The surface of the target that the binder covers is mostly strand. Target residues L56, Y58, W59 and R60 lie at its centre, with S88, G89 and A90 on one part of the patch, D125, V126 and M127 on another, and D20 to S24 along a further strand. Loop residues such as S47, E48, I50 and R92 complete it. The patch is therefore a mixture: aromatic and greasy in places, small and flat in others, with a few charges. The target is the flagellar protein FlhE from Enterobacterales, and the binder is a nanobody, numbered sequentially along its chain.

No laboratory measurements stand behind this text: the structures and the binding outcomes are all computed.

Target: MKRRVMAILALLPLMAQANDGAWSASARGPALSNAGVQASSQPLTASEKINGTMTLVYWRYELNGPAPAGLQARLCSSQRCVPLEGASGATRGLTNVSADEPLRFIFGVEGSGQLKRVLRVLNADVMVNYRGAQ

Starting nanobody: QVQLVESGGGLVQAGGSLRLSCAASGRTLKIYFEGWFRQAPGKERDIVAAILTFLGFTYYADSVKGRFTISRDNAKNTVYLQMNSLKPEDTAVYYCNAVVKKKKKKIRYVSWGQGTQVTVSS

This is the structural model for those sequences.
């Protein structure tokens, strides 16, 4: 019996089950001159309408230098924020948020007064995985 | 469409090593992401390691940092997962996945292979 027939049949189901997807976006981040205030990136949005919910979100941002002590970074949908540890990572904390909901990074530095160096977020990036509704 | 074929799984004793391969074939599309996921019995499929080409960095789950290495051979269109210092909790079906962009269409497709079993005995 030729195994070639079985191999062809195995490929067809994989093609029919491709309902999940991903989108990515990049934005310039904000600048902060003072501790004790928050600043937001521009919104990070999908380029098209997507029916589905988020699963695993990858993120990163770049700073103009070493992270200051007390840096607080969060990745937020309209309803919920996830604290971010380090300058890159992955989170399931936005699971079940609508797949094409815009995301924003929010930055602050604990304390008060003027920072010794202006904190500039040069890039802020996401790749959002989602489970499709269809 | 991109077709993914995983290989290199098997049975290995704790402390041992395995190297998984994920060969991509089919129509050539721009690849944004390539990654390894695993699913243990009764658990959800979870990320192990990824190359996020569009972001220019590599991600590792905390449970595998320092033990696993993901790499790519562009000439063979193949992504590898080198797994060292294996533990029984690494036992799972391992899947590779890619996110690609069709030319002139901004549609990204997620393709899964059929998986390869890794079993780590104590």
């Amino acid at each position: 019996m030729k195994r070639r027939v079985m191999a062809i049949l195995a490929l067809l189901p994989l093609m029919a089950q491709a309902n999940d997807g991903a989108w990515s976006a990049s934005a310039r981040g904000p600048a902060l001159s003072n501790a004790g205030v928050q600043a937001s990136s521009q919104p990070l949005t999908a380029s098209e309408k997507i029916n589905g919910t988020m699963t695993l979100v990858y993120w990163r941002y770049e700073l103009n230098g070493p992270a200051p002590a007390g840096l607080q970074a969060r990745l937020c949908s309209s309803q919920r924020c996830v604290p971010l540890e380090g300058a890159s990572g992955a989170t399931r904390g936005l699971t079940n948020v609508s797949a094409d909901e815009p995301l924003r990074f929010i930055f602050g530095v604990e304390g008060s007064g003027q920072l010794k160096r202006v904190l500039r977020v040069l890039n802020a990036d996401v790749m959002v995985n989602y489970r499709g509704a269809q | 469409q991109v077709q993914l074929v995983e290989s290199g799984g098997g049975l290995v004793q704790a402390g041992g090593s395995l190297r998984l391969s994920c060969a991509a074939s089919g129509r050539t599309l721009k690849i944004y992401f390539e990654g390894w996921f695993r699913q243990a019995p009764g658990k959800e499929r979870d990320i192990v390691a990824a190359i996020l080409t569009f972001l220019g960095f590599t991600y590792y789950a905390d449970s595998v940092k320092g033990r696993f290495t993901i790499s790519r051979d562009n000439a063979k269109n193949t992504v590898y997962l080198q797994m060292n210092s294996l533990k029984p909790e690494d036992t799972a079906v391992y899947y590779c996945n890619a996110v690609v962009k069709k030319k002139k269409k901004k549609i990204r497709y997620v393709s899964w292979g059929q998986g390869t079993q890794v079993t780590v005995s104590s």

In the starting model, the second binding loop (CDR2) does much of the work. Binder residue L52 touches target Y58, F54 touches S24 and M127, L55 touches R60 and D125, F57 touches S88, and Y59 touches Y58, G89 and A90. F33 in CDR1 reaches Y58 and M127, while V99, R108 and V110 in CDR3 meet the D20 to S24 strand. Framework residue D46 forms a salt bridge with target R92. This design is the first reference; each candidate is compared with the reference of its moment.

## Candidate 1: position 59

True or false: the candidate with Y to W at position 59, in CDR2, outperforms the reference in binding the target.

Prediction: False, it underperforms. In the reference, Y59 lies against target Y58, G89 and A90. With W59 the model settles on no reliable placement, so no new contacts can be read. One inference is that the larger tryptophan suits the small G89 and A90 less well. Y59 stays.

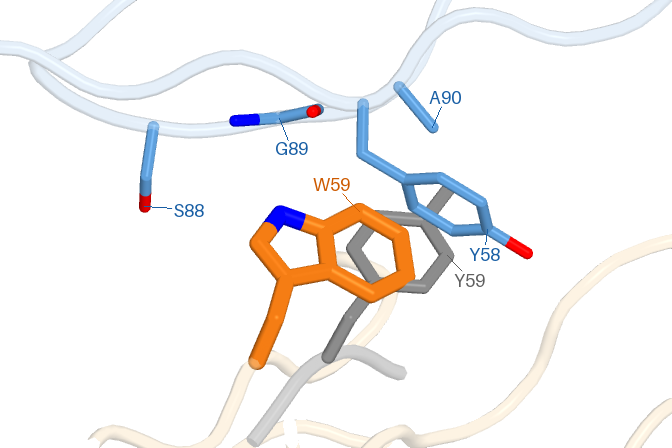
Y to W at position 59, with the old side chain in gray, the new one in orange and target residues Y58, S88, G89 and A90 in blue. Each close-up shows one of several predicted models, with close polar atoms joined by dashes; the text follows the consensus of the predictions, so the two can differ.

## Candidate 2: position 55

If L to S at position 55, also in CDR2, goes into the binder, is the complex with the target more or less stable?

Prediction: Less stable. L55 packs against target R60 and D125, and its backbone hydrogen-bonds to R60. The S55 model gives no dependable pose to compare. Serine is smaller and more polar, so a loss of greasy packing is a plausible reason. L55 stays.

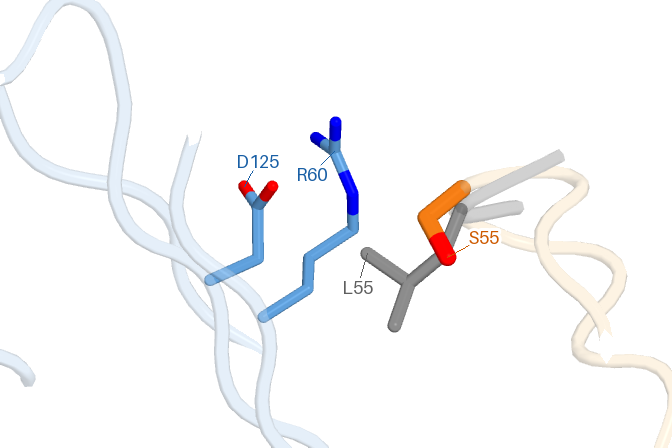
L to S at position 55, shown with target residues R60 and D125.

## Candidate 3: positions 52 and 110

Is the candidate with L to V at position 52 (CDR2) and V to I at position 110 (CDR3) a stronger binder than the reference?

Prediction: Yes, stronger, and both mutations are carried forward. V52 still packs on target Y58, and I110 still packs on D20 and G21. Elsewhere L55 gains W59, F57 gains G89 and K106 gains E48, while V99 loses A22. The extra bulk of isoleucine may help, but the two mutations come together, so neither can be credited alone.

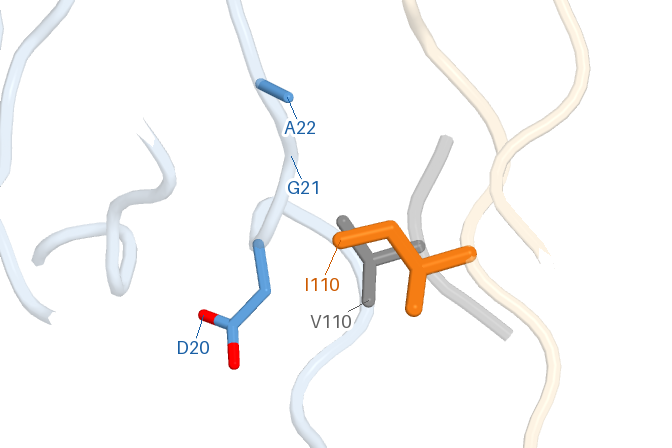
V to I at position 110, shown with target residues D20, G21 and A22.

## Candidate 4: position 110

Statement: I to E at position 110 impairs recognition of the target. True?

Prediction: True, recognition is impaired, and by a large margin. The reference's I110 packs on target D20 and G21; the E110 model offers no trustworthy pose. The likely reason is charge: glutamate brings a negative side chain towards the negative D20 and gives up a greasy one. I110 stays.

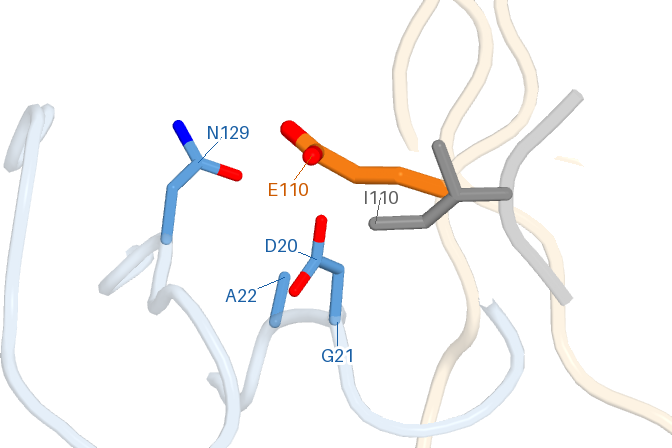
I to E at position 110, shown with target residues D20, G21, A22 and N129.

## Candidate 5: positions 55 and 59

True or false: L to D at position 55 together with Y to S at position 59 costs the binder some of its binding to the target.

Prediction: True, binding is lost, and heavily. In the reference, L55 now spans target Y58, W59, R60, D125 and V126, and Y59 covers G89 and A90. The double mutant has no settled pose. Both replacements are small and polar, and D55 would also bring negative charge near D125, so lost packing is a reasonable inference. The shares of the two mutations cannot be separated. Neither is kept.

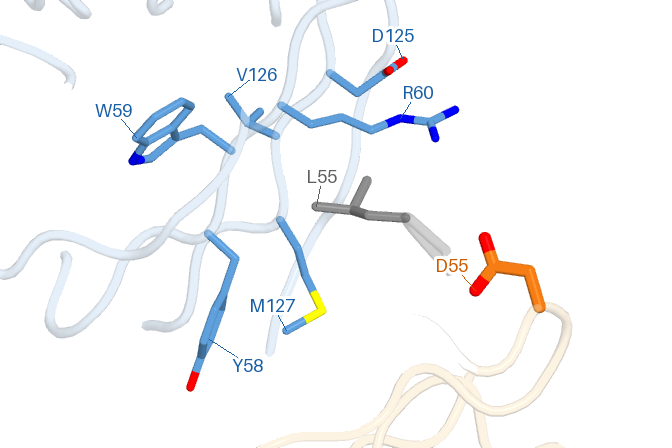
L to D at position 55, the candidate laid onto the earlier design's pose, with target residues Y58, W59, R60, D125, V126 and M127.

## Candidate 6: positions 55 and 59

True or false: the candidate with L to F at position 55 and Y to Q at position 59 outperforms the reference.

Prediction: False, it falls far short. Again the model finds no convincing pose, so the contacts of F55 and Q59 are unknown. F55 remains greasy, but Q59 gives up the aromatic ring that sits against target G89 and A90, which may contribute. The pair does not show which mutation matters more. L55 and Y59 stay.

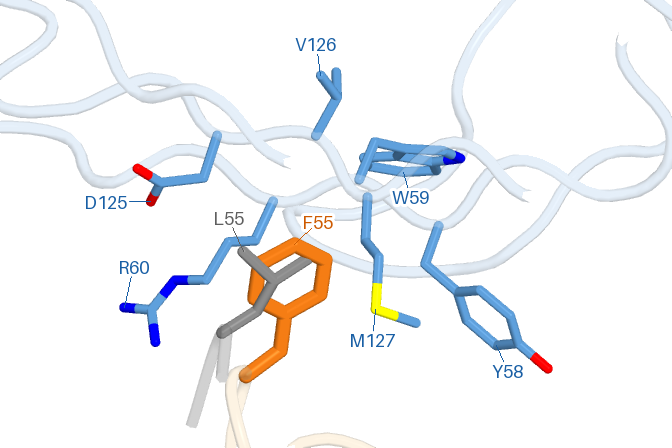
L to F at position 55, shown with target residues Y58, W59, R60, D125, V126 and M127.

## Candidate 7: positions 59 and 110

If Y to F at position 59 and I to L at position 110 go into the binder, is the complex more or less stable?

Prediction: About equally stable, so the reference is unchanged. F59 keeps an aromatic ring on target A90 and exchanges G89 for Y58. L110 loses I110's steady contact with D20 and G21. The pose shifts: binder Y109 now packs on and hydrogen-bonds to N129, while F37 leaves L56. These gains and losses may offset one another, though the contacts do not prove it.

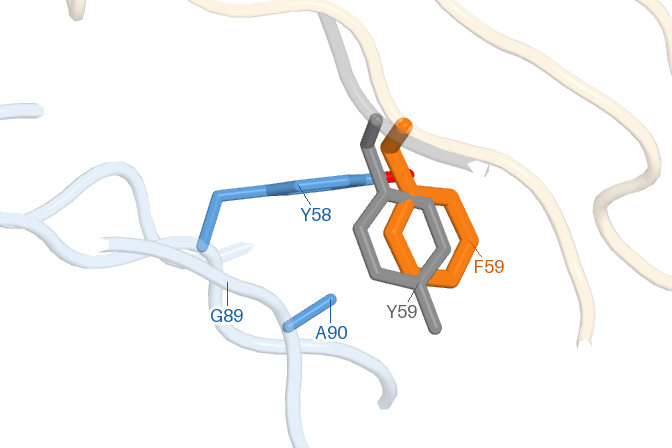
Y to F at position 59, shown with target residues Y58, G89 and A90.

## Candidate 8: position 57

Is the candidate with F to W at position 57, in CDR2, a stronger binder than the reference?

Prediction: No, weaker. F57 packs on target R60, S88 and G89; W57 keeps the first two but loses G89. Around it, D46 loses its salt bridge with R92, and V52 and L55 both lose Y58, against one gain, F54 on M127. The bulkier side chain may disturb its neighbours. F57 stays.

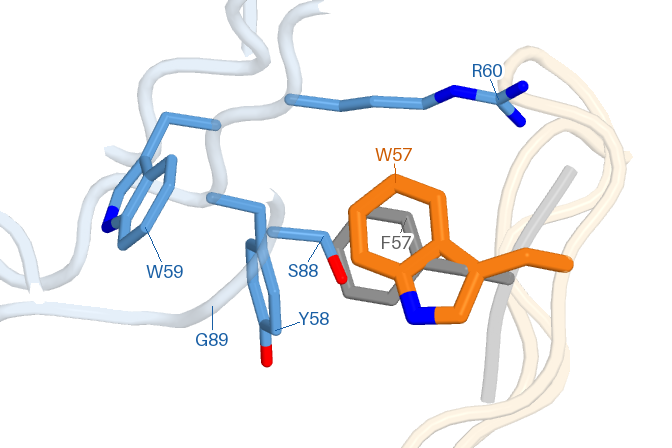
F to W at position 57, shown with target residues Y58, W59, R60, S88 and G89.

## Candidate 9: positions 57 and 59

Statement: F to Y at position 57 together with Y to W at position 59 impairs recognition of the target. True?

Prediction: True, recognition is impaired. Y57 packs on target Y58, S88 and G89, and its side chain hydrogen-bonds to the backbone of W59 and G89. W59 of the binder packs on L56, Y58 and A90 but leaves G89. The pose shifts, and contacts from F37 to L56, L55 to V126 and K106 to E48 disappear. The new hydrogen bonds evidently do not make up the difference. Y to W at position 59 is also predicted to weaken the starting design by itself; the separate effect of Y57 is unknown. Neither mutation is kept.

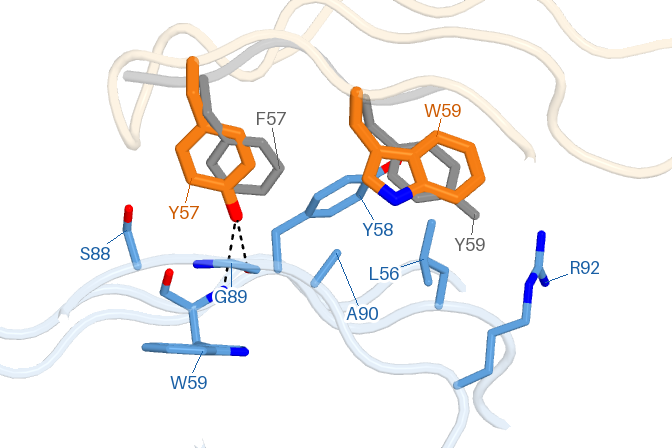
F to Y at position 57 and Y to W at position 59, the old binder laid onto the new pose, with target residues L56, Y58, W59, S88, G89, A90 and R92.

## Candidate 10: positions 53 and 108

True or false: T to I at position 53 (CDR2) with R to M at position 108 (CDR3) costs the binder some of its binding.

Prediction: False; it gains binding, and by a large margin. Both mutations join the reference. R108 makes only slight contact with target D20 and Y130, whereas M108 packs on A22, W23, S24 and M127, and its backbone pairs with that of A22. An uncharged, greasy side chain plausibly suits this stretch better than arginine. Position 53 has no steady target contact before or after, yet its contribution cannot be ruled out.

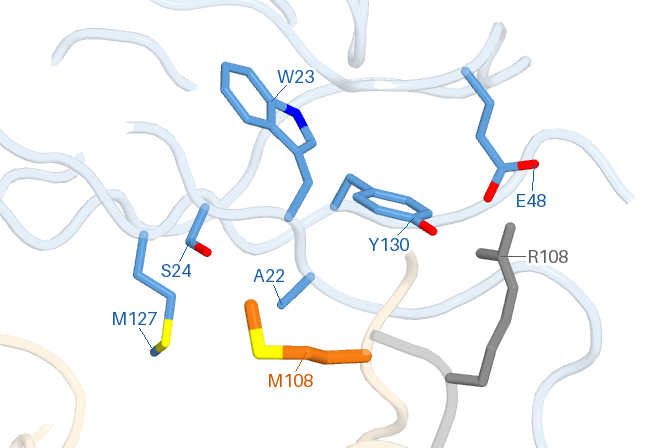
R to M at position 108, shown with target residues A22, W23, S24, E48, M127 and Y130.

## Candidate 11: positions 55 and 106

True or false: the candidate with L to W at position 55 and K to Y at position 106 (CDR3) outperforms the reference.

Prediction: False, it underperforms. W55 keeps every target contact of L55 and adds M127, and Y106 still packs on S47. There are even new hydrogen bonds to D20, from I110 and W112. But I47 and V52 lose Y58, and F54 loses S24. Tryptophan's bulk may displace these neighbours, though the contacts alone do not settle the matter. L55 and K106 stay.

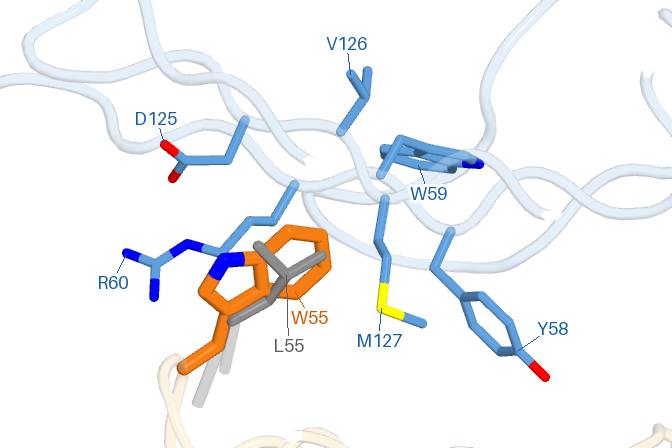
L to W at position 55, shown with target residues Y58, W59, R60, D125, V126 and M127.

## Candidate 12: position 59

If Y to R at position 59 goes into the binder, is the complex more or less stable?

Prediction: Less stable. R59 still touches target A90 but loses G89, while I47 loses L56 and L55 loses V126. Arginine replaces an aromatic ring with a charged chain, and the model shows no acidic target residue pairing with it, a likely reason for the drop. Y59 stays.

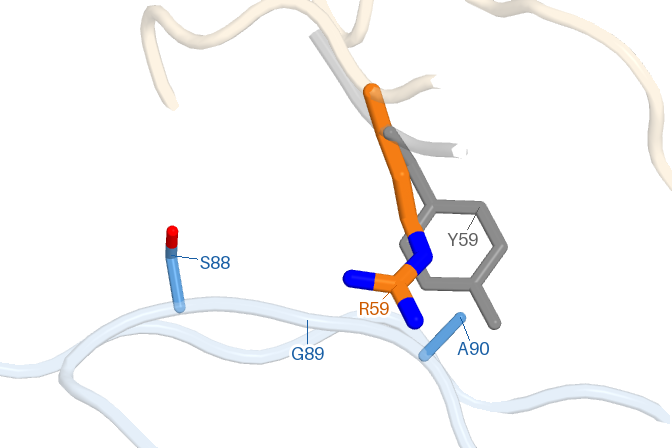
Y to R at position 59, shown with target residues S88, G89 and A90.

## Candidate 13: position 33

Is the candidate with F to A at position 33, in CDR1, a stronger binder than the reference?

Prediction: Yes, far stronger, and A33 is carried forward. F33 packs on target Y58 and M127; A33 scarcely meets them. In exchange, Y32 packs on M127, A50 packs on Y58, and E44 forms a salt bridge with R92, while L55 loses V126. The smaller side chain may leave room for its neighbours to settle closer.

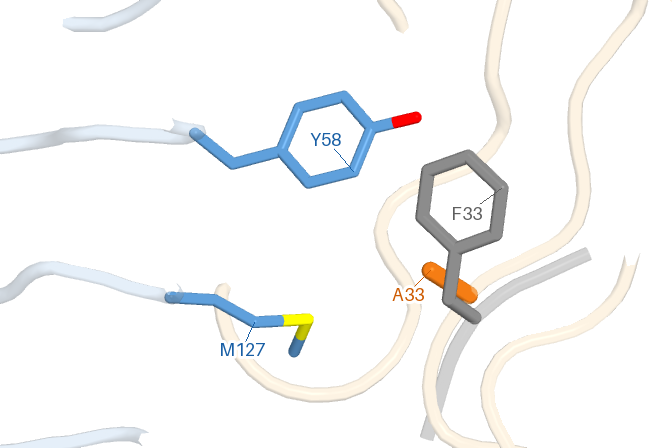
F to A at position 33, shown with target residues Y58 and M127.

## Candidate 14: positions 57 and 107

Statement: F to Q at position 57 with I to R at position 107 (CDR3) impairs recognition of the target. True?

Prediction: True, recognition is impaired. F57 packs on target W59, R60, S88 and G89; Q57 keeps only S88 and adds a side-chain hydrogen bond to the backbone of G89. R107 gains a salt bridge with E48 but gives up I107's packing on I50 and Y130. The polar gains may not repay the lost packing, and the pair cannot be divided. Neither mutation is kept.

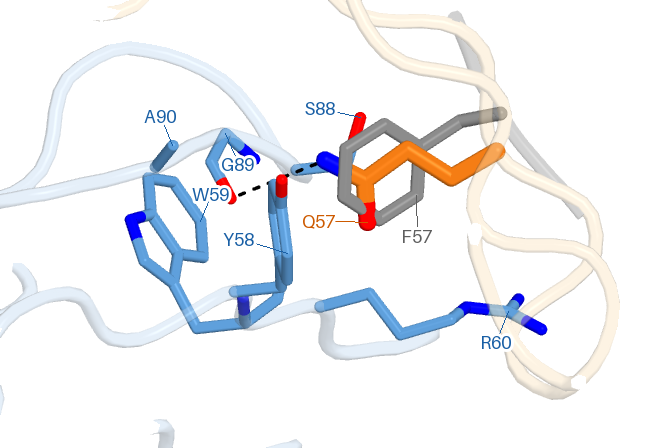
F to Q at position 57, shown with target residues Y58, W59, R60, S88, G89 and A90.

## Candidate 15: positions 104 and 107

True or false: K to G at position 104 with I to S at position 107, both in CDR3, costs the binder some of its binding.

Prediction: False; binding is retained, at about the reference's level. Position 104 has no steady target contact before or after. S107 replaces packing on target E48, I50 and Y130 with a hydrogen bond to E48, and Y32 loses M127. The polar contact may compensate for the lost packing. The reference is unchanged.

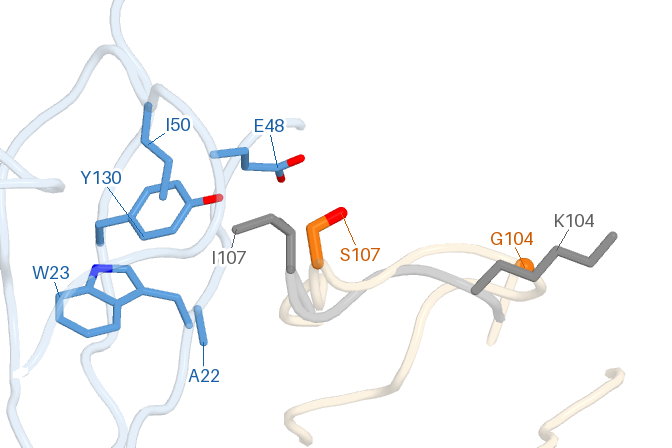
I to S at position 107 and K to G at position 104, shown with target residues A22, W23, E48, I50 and Y130.

## Candidate 16: position 107

True or false: the candidate with I to S at position 107 alone outperforms the reference.

Prediction: False, the two roughly tie. S107 hydrogen-bonds to target E48 through both its backbone and its side chain, but loses I50 and Y130. Y32 also loses M127, and M108 loses W23 and S24. As with the previous candidate, the bonds to E48 may offset the lost packing. I107 stays.

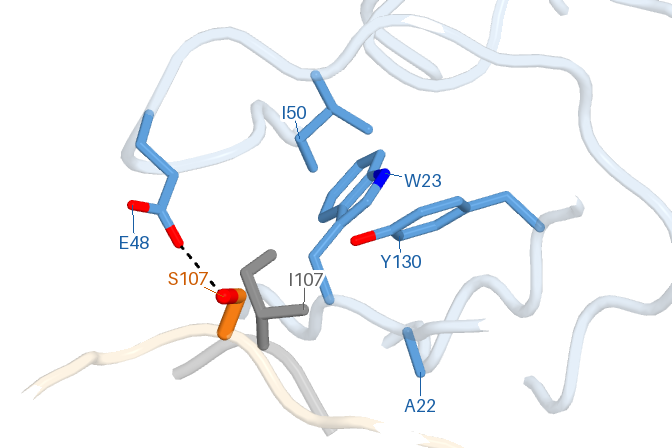
I to S at position 107, shown with target residues A22, W23, E48, I50 and Y130.

## What this target wants from a binder

The best design overall is the reference left by candidate 13. It carries A33, V52, I53, M108 and I110, and is predicted to bind far more strongly than the starting nanobody.

Final nanobody: QVQLVESGGGLVQAGGSLRLSCAASGRTLKIYAEGWFRQAPGKERDIVAAIVIFLGFTYYADSVKGRFTISRDNAKNTVYLQMNSLKPEDTAVYYCNAVVKKKKKKIMYISWGQGTQVTVSS

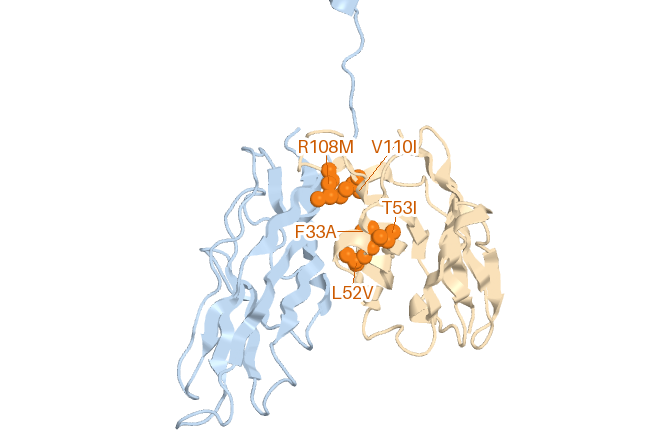
The whole final complex, target in pale blue and binder in pale orange, with the side chains that differ from the start as orange spheres.

The predictions favor a greasy, well-fitted CDR2. Position 55 wants leucine, spanning target Y58, W59, R60 and D125: serine alone is worse, and aspartate, phenylalanine and tryptophan all fail in company with other mutations. Position 57 favors phenylalanine; tryptophan alone is weaker, while tyrosine and glutamine lose only in pairs. Position 59 wants an aromatic ring of the right size against G89 and A90. Tyrosine serves, phenylalanine is tolerated in a pair, and tryptophan and arginine are each worse alone.

In CDR3, position 110 favors an uncharged, greasy side chain beside D20 and G21, and glutamate is the clearest thing to avoid. Methionine at 108 suits the A22 to S24 strand, though its benefit arrives together with I53. Position 107 is more forgiving: isoleucine and serine come out level.

At position 33, small is favored over large, a reminder that removing a contact can improve the predicted whole. Acidic E44 and D46 both pair with target R92 in the final model, so keeping them seems sensible, although neither is varied here. Above all, the predictions caution against counting contacts: added bulk or a new hydrogen bond does not help if neighbouring residues lose their hold.